The target is a DUF6452 family protein from Flavobacterium sp.

Target sequence: MKKIILLLLISFSFLSCEKDDICDATTPTTPRLVIEFYDNSIATPTLKSVTNLKAVASGMSEGVVFNTALPVINPSRYLFNGNKIYLPLNPSATTTTFSLKYDFGSASENEDVVTYNYTTQEVYISRACGYKYLFNLTNTNSNILSVDSNNWIKNIIIAKPNLESENEVHIKMFF

Starting binder sequence: QPESEEERERRFRLLREANERAINNEEDWQEFQELLRSGDLSVEALEELLRRIEERERRRREQQ

Folding the sequences together gives this model.
Amino acid sequence: MKKIILLLLISFSFLSCEKDDICDATTPTTPRLVIEFYDNSIATPTLKSVTNLKAVASGMSEGVVFNTALPVINPSRYLFNGNKIYLPLNPSATTTTFSLKYDFGSASENEDVVTYNYTTQEVYISRACGYKYLFNLTNTNSNILSVDSNNWIKNIIIAKPNLESENEVHIKMFF
Amino acid sequence: QPESEEERERRFRLLREANERAINNEEDWQEFQELLRSGDLSVEALEELLRRIEERERRRREQQ
Repeated sequence: MKKIILLLLISFSFLSCEKDDICDATTPTTPRLVIEFYDNSIATPTLKSVTNLKAVASGMSEGVVFNTALPVINPSRYLFNGNKIYLPLNPSATTTTFSLKYDFGSASENEDVVTYNYTTQEVYISRACGYKYLFNLTNTNSNILSVDSNNWIKNIIIAKPNLESENEVHIKMFF
Repeated sequence: QPESEEERERRFRLLREANERAINNEEDWQEFQELLRSGDLSVEALEELLRRIEERERRRREQQ
């Protein structure tokens, strides 16, 4: 009887530990900045796809990964074609700067530099899931396009300043 | 008649101004969002929105 009770106590301990350590895959995570691209030549908002866009956050040597199925040695891993991108903001800072190179590697390659200023909210989820971070773009100077002689991005507007999910567009870029 | 470069720049300046001003007030922000959803980002629509924003800003100053 004493050995049976000990086995039951040990088994109970294992069951309790396993349940507490699970983070459900459907748990919301830290949202990335969602940017949608539009044609600047048309007054009615019309989606426009970028070509071979490379995005690099300041201080990073590796570009944003757009094609996770490709190996690190394949440059196409870091190149995007389409009209919507997801860029990670730094939750440990109040600013993130991106180099956005349109048509990377071609004769028509053009770099624009965009800086985002924001506040961060830390949200506890659970012991197993840890924390997520929400972002709020500041009311002033939140979205700064560095001016050069030939910007490919012609206009940027804030569509939603509160980054609470990736199911919504935060920024609209016109080119 | 296609939009001239000058007309396009004016439209974008108005859009940027409306966005920057509207973000500072909930009622103005709701109207800006409605304009975006409508798809009417013409100079006329943006100027009318800015006129309404300016009127609300004036009323708020008078309440101070």

Every structure and every effect on binding described here is computed, not measured.

## Mutant 1: Phe32

Problem: The binder's Phe32, in helix 2, grazes the target's Ile157 and Ile158. Evaluate the effect of F32V on affinity.

Solution: Predicted affinity decreases, so the starting design remains the parent. Val32 makes no steady contact with the target. The binder's Ile23 leaves the target's Ile158, and its Gln33 trades a hydrogen bond to Ala159 for packing, while its Leu41 gains contact with Ala43. The ring may help position its neighbours.

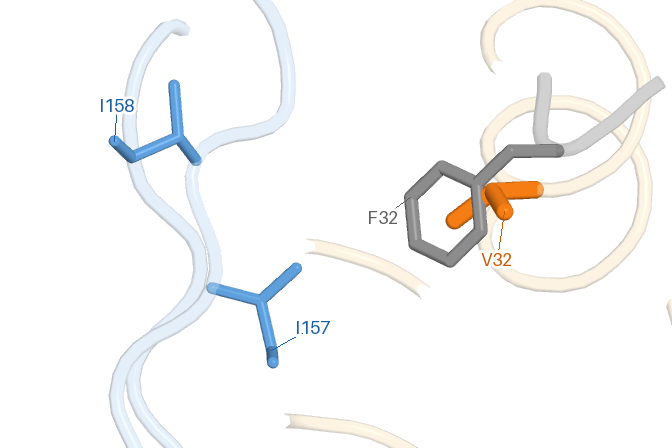
F32V beside the target's Ile157 and Ile158, with the old side chain gray, the new one orange and target residues blue. Each close-up shows one of several predicted models, with close polar atoms joined by dashes; only those that persist from model to model count as bonds in the text.

## Mutant 2: Phe12, Asn19 and Ile23

Problem: In binder helix 1, Phe12 rests on the target's Asn40, Asn155 and Phe174, Asn19 on Ile157 and Ile158, and Ile23 on Ile158 and Pro161. Would F12R, N19R and I23R together hurt binding?

Solution: Yes, they are predicted to hurt badly, and the parent stays. The mutant has no reliable bound arrangement. Long, charged side chains probably suit this largely nonpolar surface poorly, though no single replacement can be blamed.

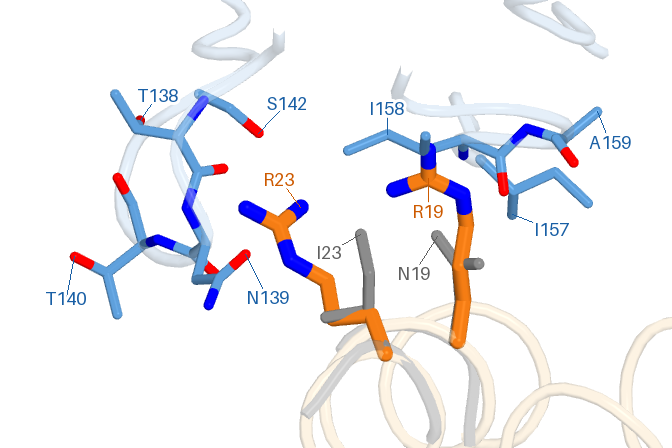
I23R and N19R laid onto the parent's pose, near the target's Thr138 to Thr140 and Ile157 to Ala159.

## Mutant 3: Glu3

Problem: Glu3, in a loop at the binder's N-terminus, only brushes the target's Ser41. How would E3R change the interaction?

Solution: It is predicted to weaken it greatly, so we keep the parent. The model cannot place this mutant with confidence. The charge is reversed, but such a faint contact does not explain so large a loss.

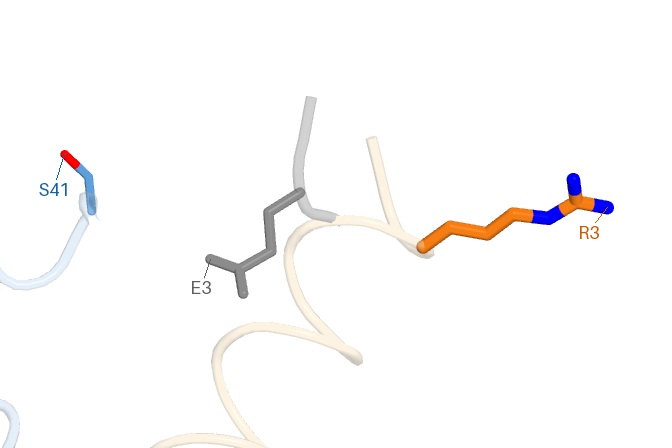
E3R laid onto the parent's pose, beside the target's Ser41.

## Mutant 4: Leu41

Problem: Leu41, in the binder's loop after helix 2, lies against the target's Pro45. Would the binder bind better or worse after L41V?

Solution: Much worse, by prediction, and the parent is unchanged. No convincing complex emerges. Valine is shorter and branches next to the backbone, so it may fail to reach the proline.

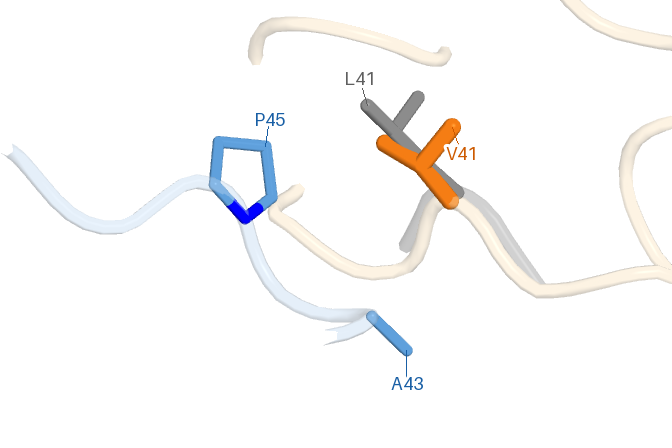
L41V near the target's Ala43 and Pro45.

## Mutant 5: Leu41

Problem: Take the same binder leucine, resting on the target's Pro45. Evaluate the effect of L41Y on affinity.

Solution: Predicted affinity increases, and this mutant becomes the parent. Tyr41 keeps the Pro45 contact and also reaches the target's Phe174. Elsewhere, the binder's Asn24 gains a hydrogen bond to the backbone of Thr138, while its Arg11 loses one to the backbone of Asn40. Taken with the valine result, this suggests that the site rewards a side chain large enough to span both target rings.

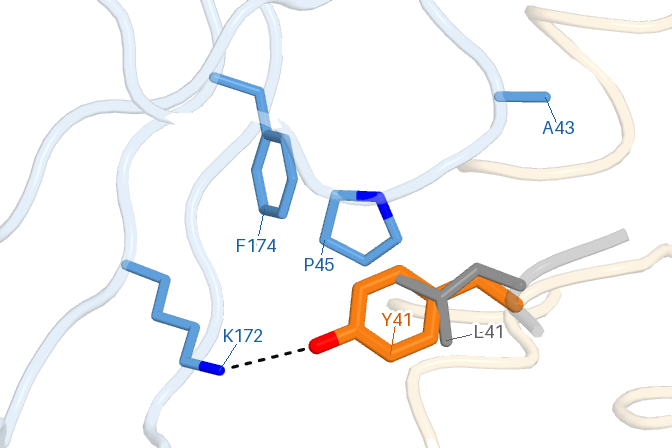
L41Y with the target's Ala43, Pro45, Lys172 and Phe174.

## Mutant 6: Asn19

Problem: The binder's Asn19 sits against the target's Ile157 and Ile158 and hydrogen-bonds to the Ile158 backbone. Would N19S hurt binding?

Solution: Yes, a large loss is predicted, and the parent stands. How the mutant would dock is uncertain. Serine can form hydrogen bonds too, but it is probably too short to reproduce the amide's fit against this strand.

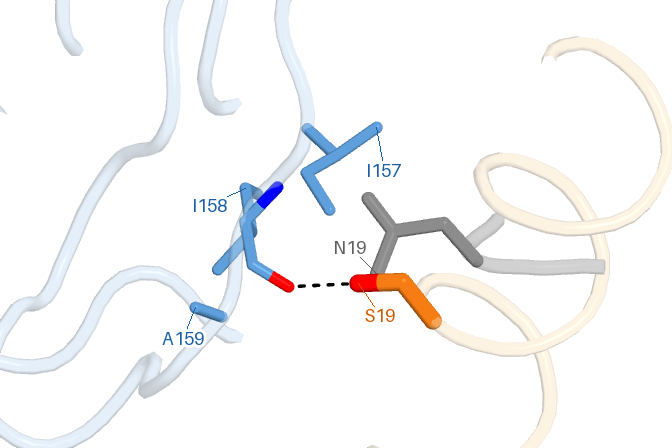
N19S beside the target's Ile157, Ile158 and Ala159.

## Mutant 7: Leu36

Problem: Leu36, in binder helix 2, covers the target's Ile157 and Ala159. How would L36V change the interaction?

Solution: It would weaken it sharply in the model, so the replacement is dropped. Val36 only skims the target's Ile157 and Lys172. Both side chains are nonpolar, so the likely issue is reach, perhaps compounded by valine's poorer fit in a helix.

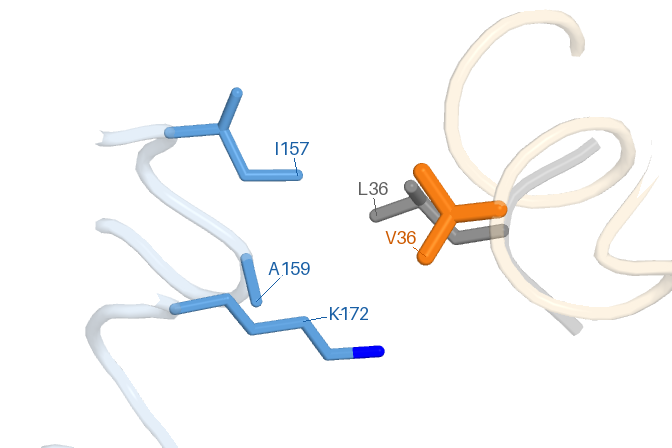
L36V with the target's Ile157, Ala159 and Lys172.

## Mutant 8: Gln33

Problem: Gln33, in binder helix 2, hydrogen-bonds to the backbone of the target's Ala159. Would the binder bind better or worse after Q33N?

Solution: Worse, the prediction says, and we keep the parent. Asn33 hardly meets Ala159. It carries the same amide on a chain one carbon shorter, apparently too short to make the bond.

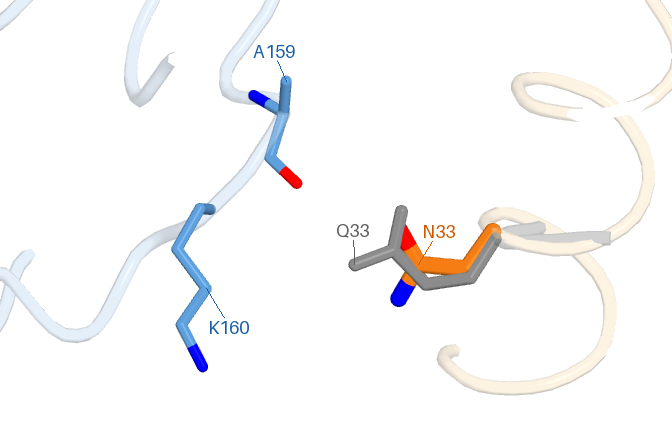
Q33N near the target's Ala159 and Lys160.

## Mutant 9: Arg16

Problem: Arg16, in binder helix 1, hydrogen-bonds to the target's Asn155. Evaluate the effect of R16E on affinity.

Solution: Predicted affinity falls steeply, and the parent stays. The model finds no trustworthy placement. Glutamate is shorter, oppositely charged and unable to donate a hydrogen bond as arginine does, and any of these differences could matter.

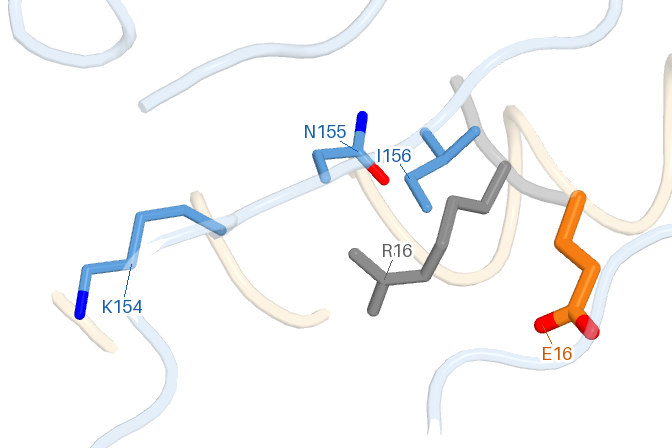
R16E beside the target's Lys154, Asn155 and Ile156.

## Mutant 10: Leu46

Problem: Leu46, in binder helix 3, has no lasting contact with the target. Would L46T hurt binding?

Solution: No, it is actually predicted to help, and this mutant, carrying L41Y and L46T, becomes the parent. Thr46 also stays off the target. The binder's Phe32 now settles onto the target's Ile157, while its Gln33 loses the bond to Ala159, which is evidently dispensable here. The effect seems indirect, perhaps a shift in how the binder's helices sit together.

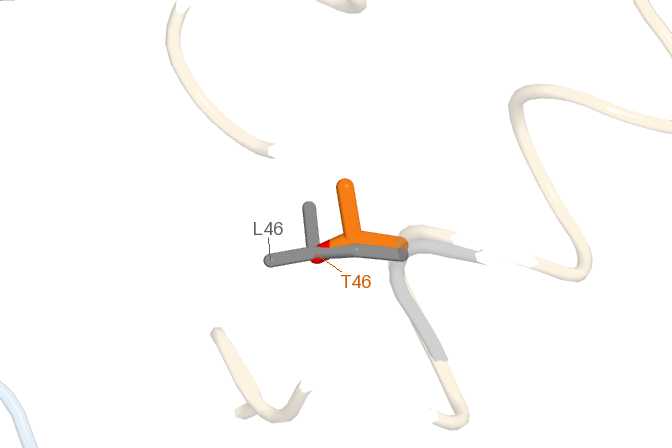
L46T, with no target residue close enough to be drawn.

## Mutant 11: Arg8, Asn24 and Leu36

Problem: The binder's Arg8, in helix 1, leans on the target's Asn40. Its Asn24 touches Thr138 and bonds to that backbone, and its Leu36 covers Ile157 and Ala159. How would R8Y, N24T and L36T together change the interaction?

Solution: They are expected to weaken it greatly, so none is kept. Tyr8 adds hydrogen bonding to the target's Asn40, but Thr24 only grazes Thr138 to Thr140, and Thr36 makes no steady contact. The binder's Phe12 also leaves Asn40, and its Tyr41 leaves Phe174. Lost packing plausibly outweighs the new bonds. The shortening at position 36 echoes L36V, although this mutant does not isolate it.

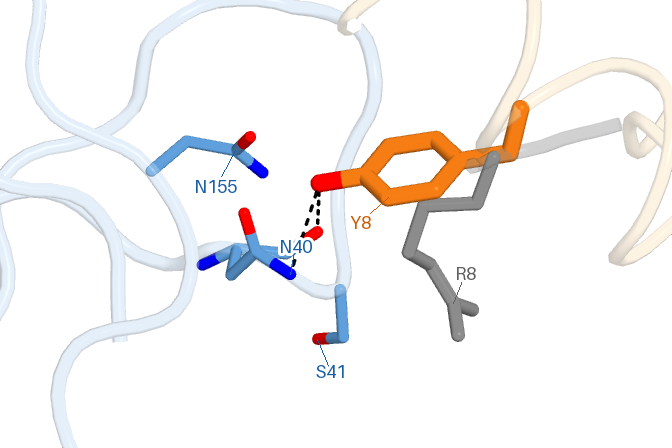
R8Y with the target's Asn40, Ser41 and Asn155.

## Mutant 12: Asn19

Problem: Return to the binder's Asn19, which lies on the target's Ile157 and Ile158 and bonds to the latter's backbone. Would the binder bind better or worse after N19W?

Solution: Far worse, according to the model, and the parent remains. No dependable pose is found. Tryptophan offers more nonpolar surface but is probably too bulky. With serine also faring poorly, the site seems to need both asparagine's size and its hydrogen-bonding geometry.

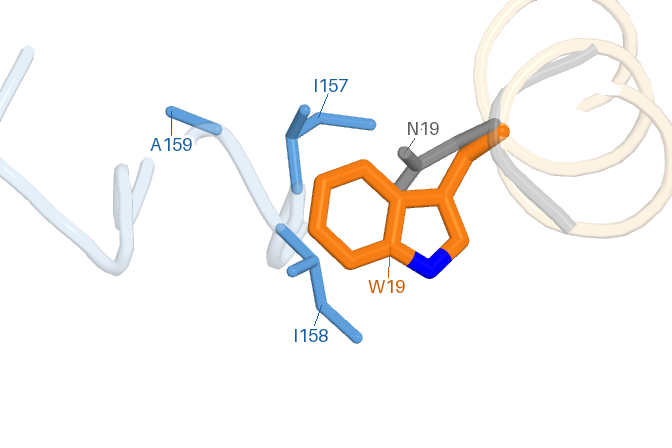
N19W laid onto the parent's pose, beside the target's Ile157, Ile158 and Ala159.

## Mutant 13: Trp29

Problem: Trp29, in binder helix 2, rests on the target's Ala159 and Pro161. Evaluate the effect of W29Y on affinity.

Solution: There is no discernible effect on predicted affinity, so the parent is retained. Tyr29 keeps Pro161 and exchanges the Ala159 contact for a hydrogen bond to the target's Ile158 backbone. The binder's Gln33 regains its bond to Ala159, while its Asn19 slips off Ile157. Gains and losses appear to cancel.

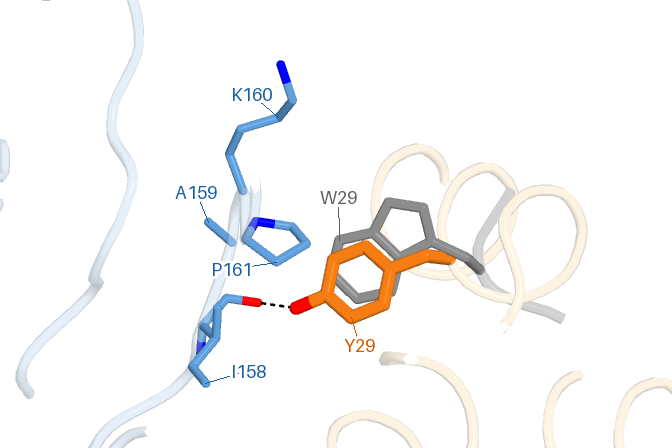
W29Y with the target's Ile158, Ala159, Lys160 and Pro161.

## Mutant 14: Arg11

Problem: Arg11, in binder helix 1, lies against the target's Ala43. Would R11D hurt binding?

Solution: Yes, it is predicted to hurt considerably, and it is not carried forward. Asp11 has no stable contact with the target. Arginine's long chain can pack against an alanine, which the short aspartate probably cannot reach. The reversed charge may also contribute.

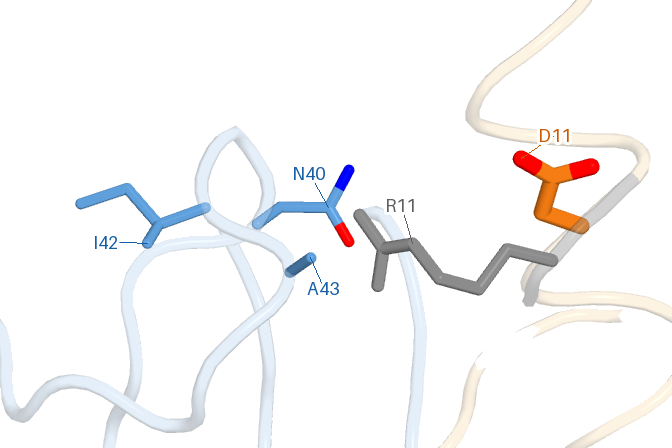
R11D near the target's Asn40, Ile42 and Ala43.

## Mutant 15: Arg11, Leu15 and Trp29

Problem: The binder's Arg11 touches the target's Ala43, its Leu15 in helix 1 touches Ile157, and its Trp29 touches Ala159 and Pro161. How would R11W, L15I and W29F together change the interaction?

Solution: They would weaken it severely, by prediction, and the parent stays. The bound arrangement is too uncertain to read contacts from. Since tyrosine is tolerated at position 29, the rigid ring at 11 and the altered branching at 15 are likelier suspects, but this remains a guess.

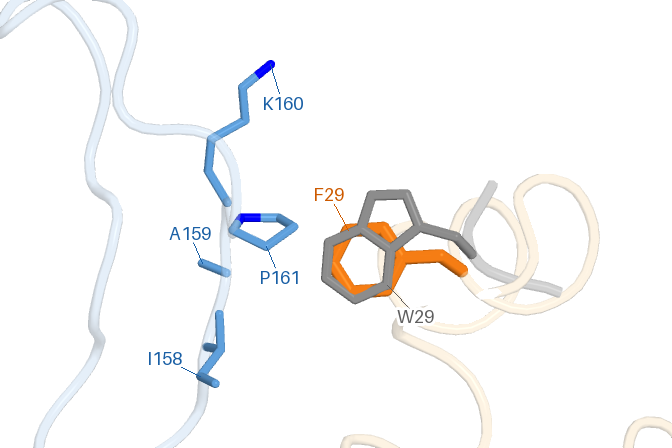
W29F beside the target's Ile158, Ala159, Lys160 and Pro161.

## Mutant 16: Phe12, Ile23 and Trp29

Problem: The binder's Phe12 contacts the target's Asn40, Asn155 and Phe174. Its Ile23 contacts Thr138, Ile158 and Pro161, and its Trp29 contacts Ala159 and Pro161. Would the binder bind better or worse after F12M, I23L and W29M?

Solution: Better, in the model, and all three replacements are kept. Met12 holds Asn155 and Phe174 but releases Asn40, Leu23 swaps Thr138 for Asn139, and Met29 keeps tryptophan's partners. The binder's Gln33 recovers its bond to the target's Ala159. Flexible nonpolar side chains may settle more easily onto this surface, though the credit cannot be divided among them.

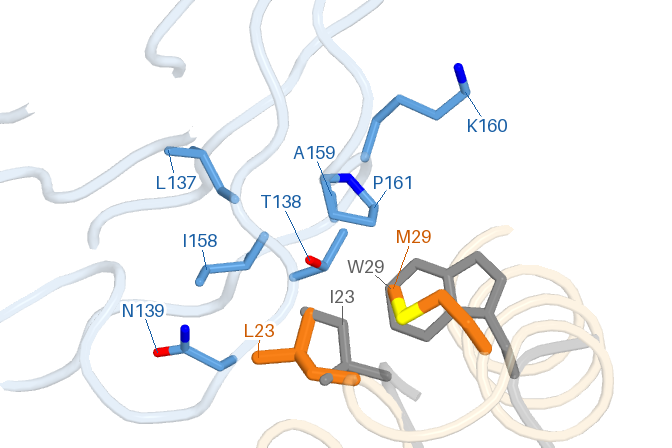
I23L and W29M with the target's Leu137 to Asn139 and Ile158 to Pro161.

## What the target wants

The best design is this last mutant, which carries F12M, I23L, W29M, L41Y and L46T. It is predicted to bind far better than the starting design, with a confidently modelled interface.

Final binder sequence: QPESEEERERRMRLLREANERALNNEEDMQEFQELLRSGDYSVEATEELLRRIEERERRRREQQ

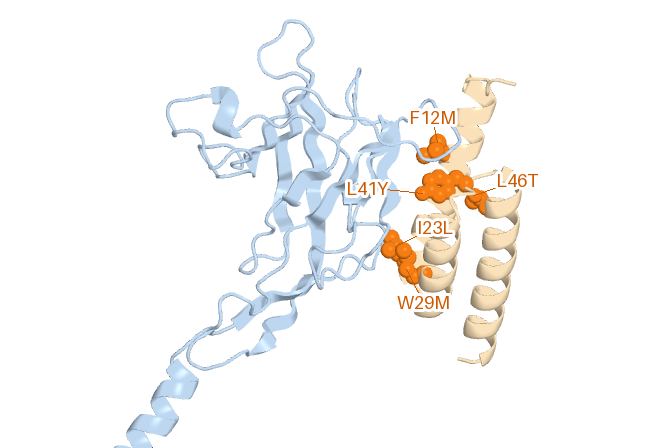
The final complex, with the target pale blue, the binder pale orange and side chains that differ from the start as orange spheres.

The predictions favor nonpolar cover over the target's Asn155 to Pro161 stretch and the nearby Phe174. The binder's Leu15, Phe32 and Leu36 gather on Ile157, Met12 lies on Asn155 and Phe174, and Leu23 and Met29 meet at Pro161. Positions 12 and 29 need not be aromatic. Position 41 does best with tyrosine, which spans the target's Pro45 and Phe174 and, in the final design, hydrogen-bonds to Lys172. Away from the interface, threonine is favored over leucine at 46.

The predictions also favor polar side chains of the right length: the binder's Asn19 for the target's Ile158 backbone, Arg16 for Asn155, Gln33 for the Ala159 backbone, and Arg11 to reach Ala43. They argue against shortening binder positions 19, 32, 33, 36 or 41, against tryptophan at 19, and against placing arginines together at 12, 19 and 23. Charge reversals at 11 and 16 are also disfavored, as is the one at 3, for reasons the contacts leave unexplained.